Scientist: A phenylalanine stands among glutamates on a helix of our target, a hemerythrin domain-containing protein from Rhizobiaceae. How does an 81-residue minibinder meet it?

The target sequence: MAQKGNLSGRPEQETITPLSRAEKDFPKLDWLRRAHTEQLALCRELEEIADSLPSNVNRQKCIYAAKALGPVIRGAHHYEETVLFPWIEHRTGQRARSETLERLRFEHFEDECFAEELTDALLKVGSGNPVNMEAVGYMLRGFFEATRRHIAFESDCLLEELENEQTH

The starting binder: MTAIERFAALVEEAERTPDRESKRLVIISAYEAFMQFMEQHRAAEAAGDEGEEELAQADRDKGEVFGLARRLIVLSEQVYQ

Structure prediction before any mutation:
Amino acid sequence: MAQKGNLSGRPEQETITPLSRAEKDFPKLDWLRRAHTEQLALCRELEEIADSLPSNVNRQKCIYAAKALGPVIRGAHHYEETVLFPWIEHRTGQRARSETLERLRFEHFEDECFAEELTDALLKVGSGNPVNMEAVGYMLRGFFEATRRHIAFESDCLLEELENEQTH
Amino acid sequence: MTAIERFAALVEEAERTPDRESKRLVIISAYEAFMQFMEQHRAAEAAGDEGEEELAQADRDKGEVFGLARRLIVLSEQVYQ
């Protein structure tokens, strides 16, 4: 049964709860794949919203996406920054990898900023408040394209080390 | 100095710092200042006891901070390309 989070598979993020020991011990490659799958599913939902603007927008879909943005994005980034990145730094020599992981941390910052702004815009659309639909469309496309690029880059950066953990 | 003024000063310092390594360190400090502001902002929202004018001001402050955050993103891309 999928009770590890909501139906989108994201962890619950409204409380200040540290990762459990079971979550920290869960295979890192499998966790990252699940998080990336969840983020890419969100990107597909956002792309559908963008394609529906301005005349065919589904307001409830906008509200749902807005409520998912923060938890999905911050949940993935929290695990990566508190479990995955420190583990990689330990295994590969911190200095050899530090600028790459700093870039990934700044991409997290960028995506979280955009997720906050996009959340506000989508709530306005969903509640019927006045909003520039063309601007919302640009925000949606900017966000899901950046997220897809981040996931691809992150995968390329981390895959070798994660595959090594899976062999033992 | 307010959290916003501190963040603005760090973003402006990063923009005028030509040395890549020095600029990188200022960007990190600016990021930390942004995170500190957002923690305070979320905590104030969670408390839920502020009046309408205080909430409106907090919302305007967040908007100003996000304008600065977009400038910081441009700087990060220059350093980490």
């Amino acid at each position: 049964m999928a009770q590890k989070g909501n139906l989108s598979g994201r962890p619950e993020q409204e409380t200040i709860t540290p990762l459990s020991r079971a979550e920290k011990d869960f295979p890192k490659l499998d966790w990252l794949r699940r998080a990336h799958t969840e983020q890419l599913a969100l990107c597909r939902e956002l792309e559908e919203i963008a394609d529906s603007l301005p005349s065919n927008v589904n307001r409830q879909k906008c509200i749902y996406a807005a409520k998912a943005l923060g938890p999905v994005i911050r949940g993935a980034h929290h695990y990566e920054e508190t479990v995955l990145f420190p583990w990689i730094e330990h295994r590969t020599g911190q200095r050899a990898r530090s600028e790459t992981l700093e870039r990934l941390r700044f991409e997290h910052f960028e995506d979280e900023c955009f997720a906050e702004e996009l959340t506000d815009a989508l709530l306005k659309v969903g509640s019927g408040n006045p909003v520039n639909m063309e601007a919302v469309g640009y925000m949606l496309r900017g966000f899901f394209e950046a997220t897809r690029r981040h996931i691809a880059f992150e995968s390329d950066c981390l895959l070798e080390e994660l595959e090594n953990e899976q062999t033992h | 100095m307010t959290a916003i003024e501190r963040f603005a000063a760090l973003v402006e310092e990063a923009e005028r710092t030509p040395d890549r390594e020095s600029k990188r360190l200022v960007i990190i400090s600016a990021y930390e200042a942004f995170m500190q502001f957002m923690e305070q902002h979320r905590a104030a929202e969670a408390a839920g006891d502020e009046g309408e004018e205080e909430l409106a001001q907090a919302d305007r402050d967040k908007g100003e901070v996000f304008g600065l955050a977009r400038r910081l993103i441009v700087l990060s891309e220059q350093v980490y390309q």

Colleague: That is target F109, a helical turn from F106. The binder's second and third helices cover both rings and form salt bridges with nearby glutamates. All structures and outcomes here are computed predictions, and none is confirmed by experiment.

Scientist: Each variant is compared with the parent sequence, the best so far. What does F66D do?

Colleague: The modelled interaction gets weaker. Binder F66, on helix 3, rests against target C113, E116 and E117, and the variant has no reliable placement. Aspartate probably loses that packing while repelling the glutamates.

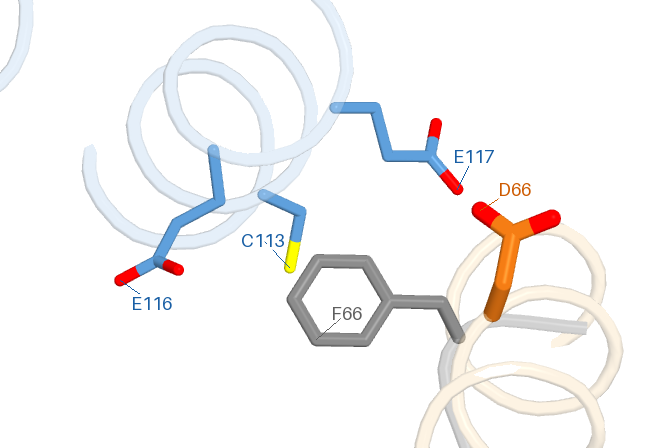
F66D overlaid on the parent's pose near target C113, E116 and E117, with the old side chain gray, the new one orange and target residues blue. Throughout, dashed lines are the polar contacts of just the one model drawn; only those that persist from model to model count as bonds in the text.

Scientist: And positive charges, with K62R/F66R?

Colleague: That variant is less likely to bind, by the model. In the parent, binder K62 pairs with target E116 beside the F66 ring, while the arginines' contacts are uncertain. Charge may be a poor substitute for packing, though the two mutations cannot be separated.

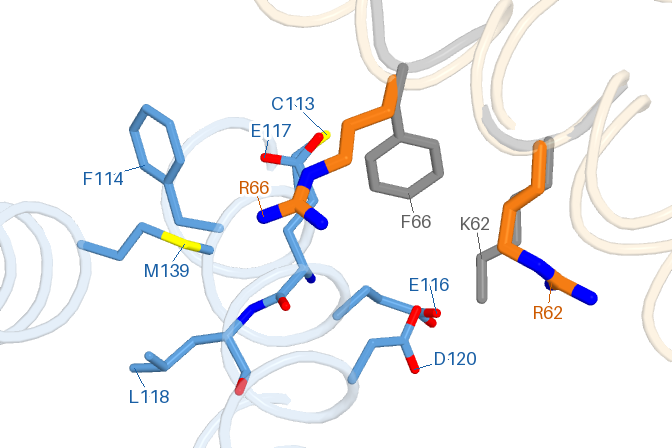
K62R/F66R on the parent's pose, near target C113, E116, E117 and D120.

Scientist: What about F66V?

Colleague: It weakens the modelled interaction and leaves the binding arrangement unresolved. Valine is hydrophobic but short, so I infer that this position benefits from the ring's reach and breadth.

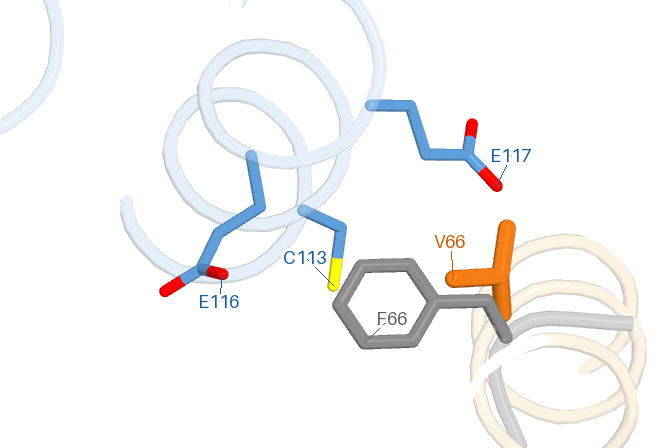
F66V on the parent's pose, beside target C113, E116 and E117.

Scientist: How does G63Q/L72F fare, also on helix 3?

Colleague: The modelled interaction gets stronger, and this becomes the parent sequence. Binder L72 touches target F109, whereas F72 reaches both F106 and F109. Position 63 makes no lasting contact either way, so aromatic packing is the likelier cause, although neither mutation is tested alone. Elsewhere, binder R24 gains a salt bridge to target E99 and binder A69 meets F109, while binder F34 and F66 lose touch with C113 and E117, respectively.

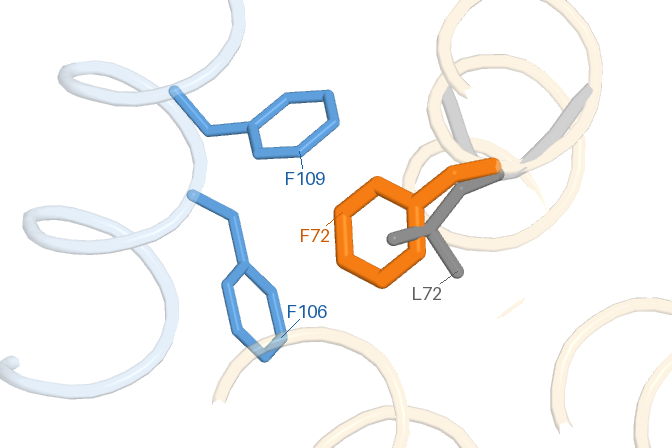
L72F with target F106 and F109, the old binder overlaid on the new pose.

Scientist: What happens with Q40E, on helix 2?

Colleague: The modelled interaction is essentially unchanged, so the parent stays. Neither side chain consistently touches the target, which may be why the added charge matters little. Binder I73 loses its contact with target F109 at no evident cost.

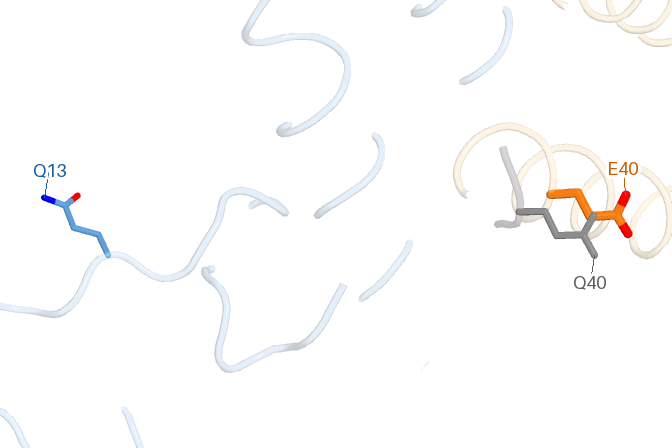
Q40E shown with target Q13.

Scientist: And R24Y/M38N on that helix?

Colleague: Binding becomes far less likely, by the model, with no dependable pose. In the parent, binder R24 bridges target E99 and E102, while binder M38 has no stable contact. Tyrosine cannot make those salt bridges, a plausible cause, but the asparagine may contribute too.

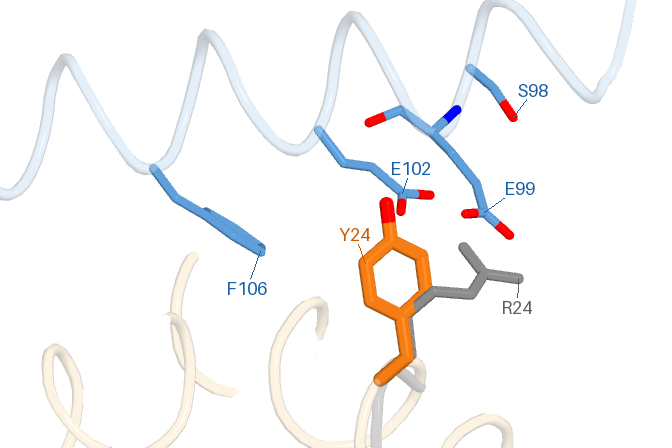
R24Y on the parent's pose, near target E99, E102 and F106.

Scientist: What does R42S do?

Colleague: The modelled interaction weakens, and the variant cannot be placed reliably. Binder R42, on helix 2, lies near the like-charged target R74, which does not explain the loss. Its salt bridge to target E116 in the starting design suggests a possible role.

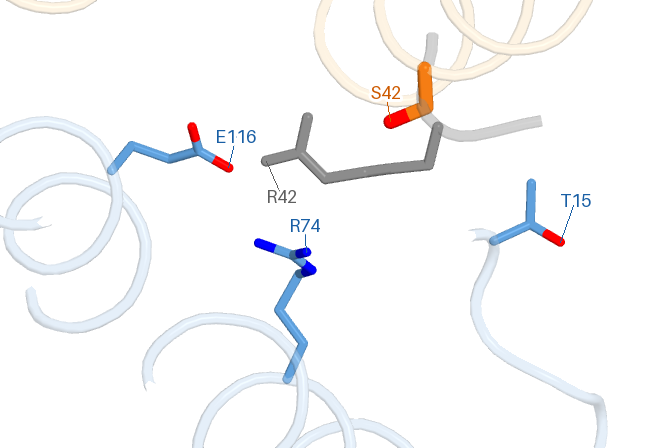
R42S with target T15, R74 and E116.

Scientist: And combined, as R24H/R42S?

Colleague: The modelled interaction is much weaker, with no trustworthy arrangement. The drop exceeds that of R42S alone, suggesting that binder R24 matters in itself. Histidine is shorter and mostly neutral, so it probably cannot maintain the bridges to target E99 and E102.

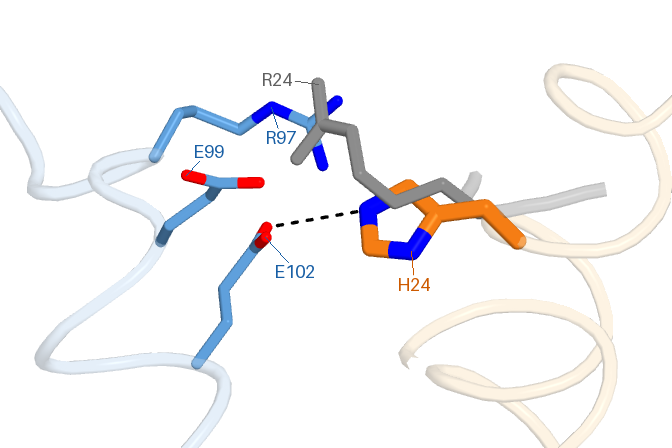
R24H with target R97, E99 and E102.

Scientist: Back on helix 3, how about F72Q?

Colleague: By the model, it is less likely to bind. The binder loses the ring lying against target F106 and F109, and its position becomes uncertain. Phenylalanine, leucine and glutamine together suggest that this spot prefers a broad nonpolar surface.

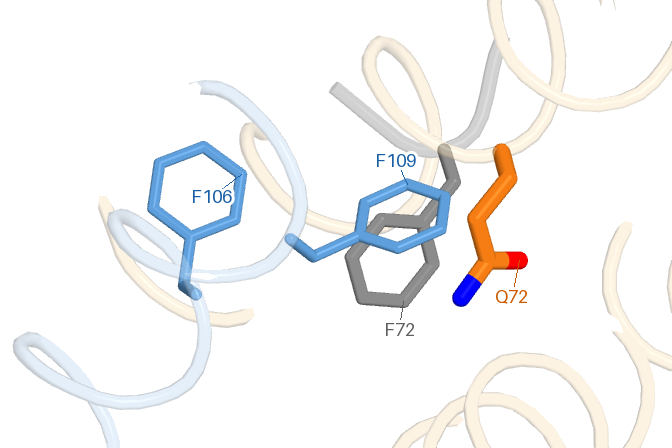
F72Q beside target F106 and F109.

Scientist: What comes of Y31S?

Colleague: A far weaker modelled interaction. Binder Y31, on helix 2, lies across target R105, F106 and F109 and hydrogen-bonds to E81. No clear pose emerges with serine, which keeps a hydroxyl but presumably lacks the reach for either job.

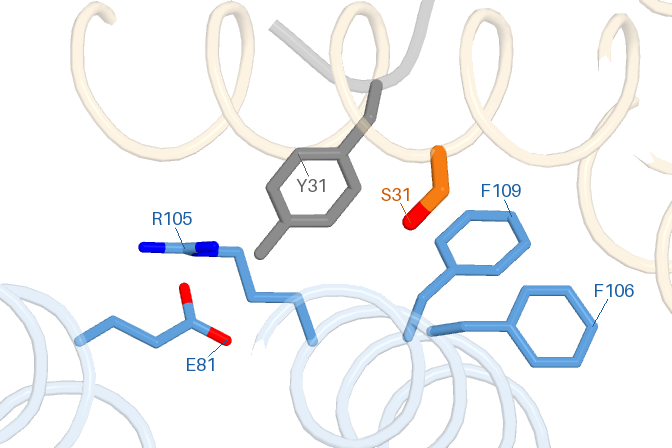
Y31S with target E81, R105, F106 and F109.

Scientist: And leucines, with Y31L/F34L?

Colleague: This variant is much less likely to bind, by the model, and its contacts are unresolved. Both binder rings touch target F109 in the parent. Leucine offers neither a flat face nor a hydroxyl, so hydrophobicity alone seems insufficient, though each mutation's share is unknown.

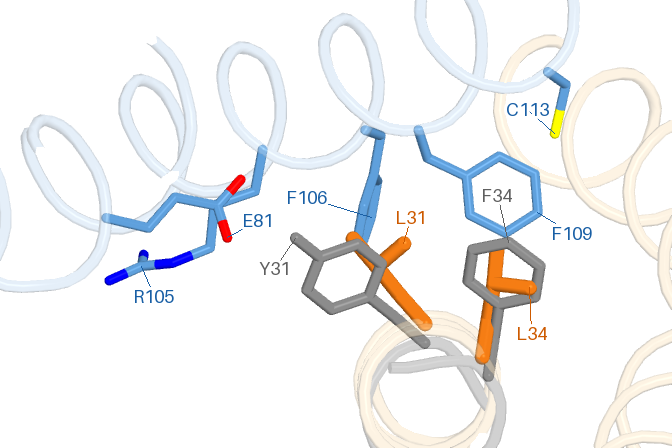
Y31L/F34L on the parent's pose, near target E81, F106, F109 and C113.

Scientist: What about Y31D?

Colleague: Again the modelled interaction weakens sharply, without a settled placement. Aspartate removes the ring and would put negative charge near target E81. Every replacement so far fits a need for tyrosine's large aromatic side chain.

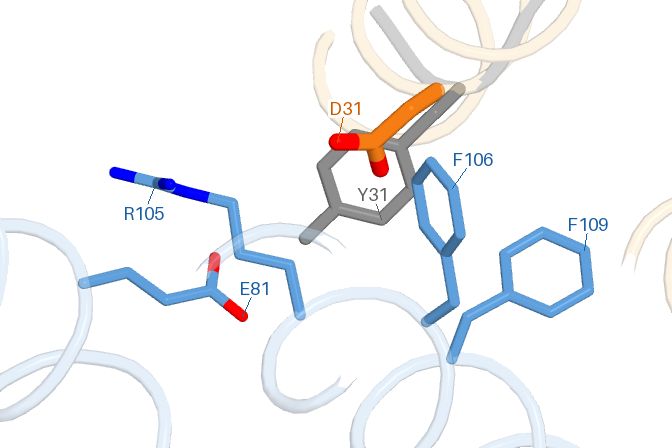
Y31D on the parent's pose, with target E81, R105, F106 and F109.

Scientist: How does E39Q/A47L compare?

Colleague: It is about as likely to bind, by the model, and is not carried forward. Neither of these helix 2 positions engages the target steadily, before or after.

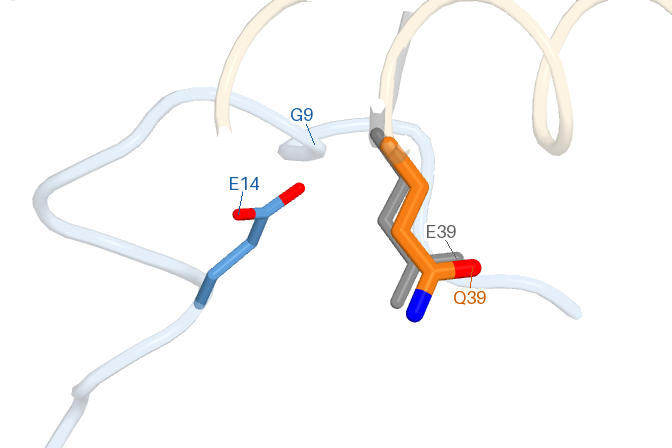
E39Q with target G9 and E14, the old binder overlaid on the new pose.

Scientist: And A69M, on helix 3?

Colleague: The modelled interaction gets weaker. Binder A69 sits against target F109, and methionine may be too bulky for that space. Without a reliable structure for the variant, crowding remains an inference.

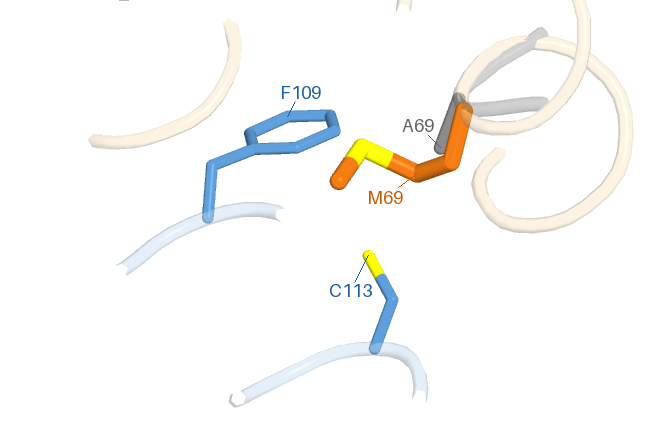
A69M on the parent's pose, beside target F109 and C113.

Scientist: One turn along, what does I73K do?

Colleague: It makes the modelled interaction far stronger and joins the parent sequence. Binder I73 touches target F109 and E110. Lysine still lies against E110 and adds a salt bridge to it, apparently outweighing its closeness to target R149. The binder also shifts: its I28 meets F106, its K62 pairs with D120, its F66 regains E117, and its E77 no longer sits near the like-charged E110.

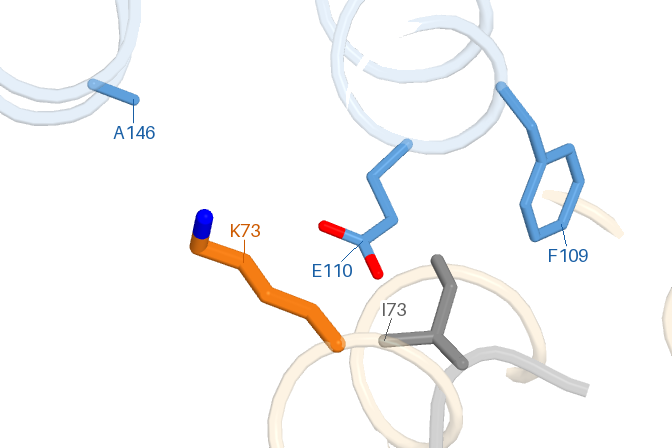
I73K with target F109, E110 and A146.

Scientist: What about F34G, in helix 2?

Colleague: Binding is more likely, by the model, so this mutation is kept too. Binder F34 contacts target F109 and C113, while glycine only grazes F109. Binder M38 now reaches C113 and binder R42 rests on target R74, although the binder's A69 leaves F109 and its E45 approaches the like-charged E116. Glycine usually destabilizes helices, but removing the ring may let its neighbors settle against the target.

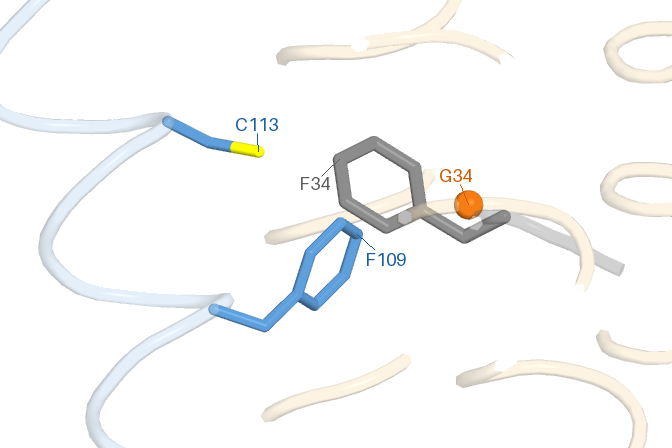
F34G beside target F109 and C113.

Scientist: On that parent, how does Y31S/F66K fare?

Colleague: The modelled interaction becomes much weaker. Binder S31 retains target F106 but loses R105 and F109. Binder K66 forms a salt bridge with target E117 but gives up C113 and E116, and binder Q81 loses target R103. The new bridge apparently cannot repay the lost packing, consistent with earlier variants at both positions.

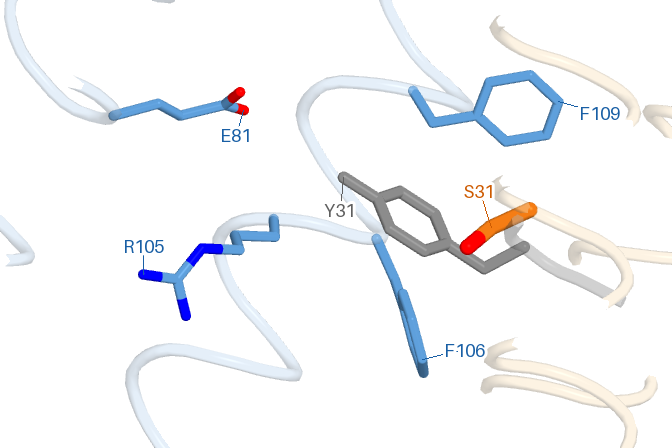
Y31S with target E81, R105, F106 and F109.

Scientist: And H41Y/Y80R?

Colleague: The modelled interaction stays about level, so the parent stands. Binder position 41 only brushes target E116 either way. Binder Y80, late in helix 3, contacts target E99, E102, R103 and F106, with a hydrogen bond to E102. Arginine instead bridges to E107 while lying against the like-charged R103. Binder S76 gains a hydrogen bond to E110, binder I28 moves from F106 to E102, and binder R24 loses its E99 bridge. Gains and losses may cancel.

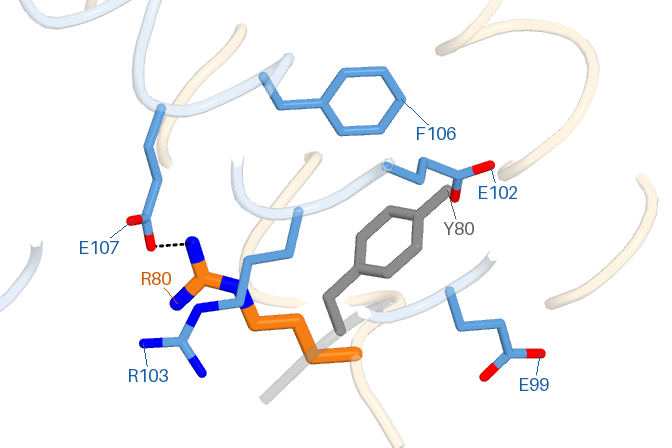
Y80R with target E99, E102, R103, F106 and E107.

Scientist: Which design comes out best overall?

Colleague: The one carrying F34G/G63Q/L72F/I73K. Its interface is confidently predicted, and its modelled interaction is far stronger than the starting binder's.

Its sequence: MTAIERFAALVEEAERTPDRESKRLVIISAYEAGMQFMEQHRAAEAAGDEGEEELAQADRDKQEVFGLARRFKVLSEQVYQ

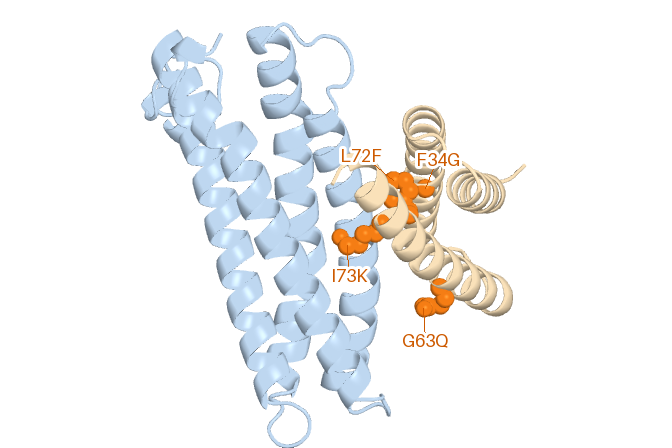
The final complex, with the target pale blue, the binder pale orange and side chains that differ from the start as orange spheres.

Scientist: So what does this target want from a binder?

Colleague: The predictions favor an aromatic center bordered by positive charges. Binder Y31 and F72 cover target F106 and F109, while binder F66 covers C113, E116 and E117. Around them, long basic side chains meet the target's glutamates: K73 with E110, R24 with E99 and E102, and R42 with E112 and E116.

They also favor small residues at binder positions 34 and 69, although glycine at 34 is tested only alongside K73. They disfavor replacing the rings at 31, 66 and 72 with smaller or polar side chains, even charged ones that complement the target, and removing the arginines at 24 and 42. Mutations away from the interface, at 39, 40 and 47, make little predicted difference.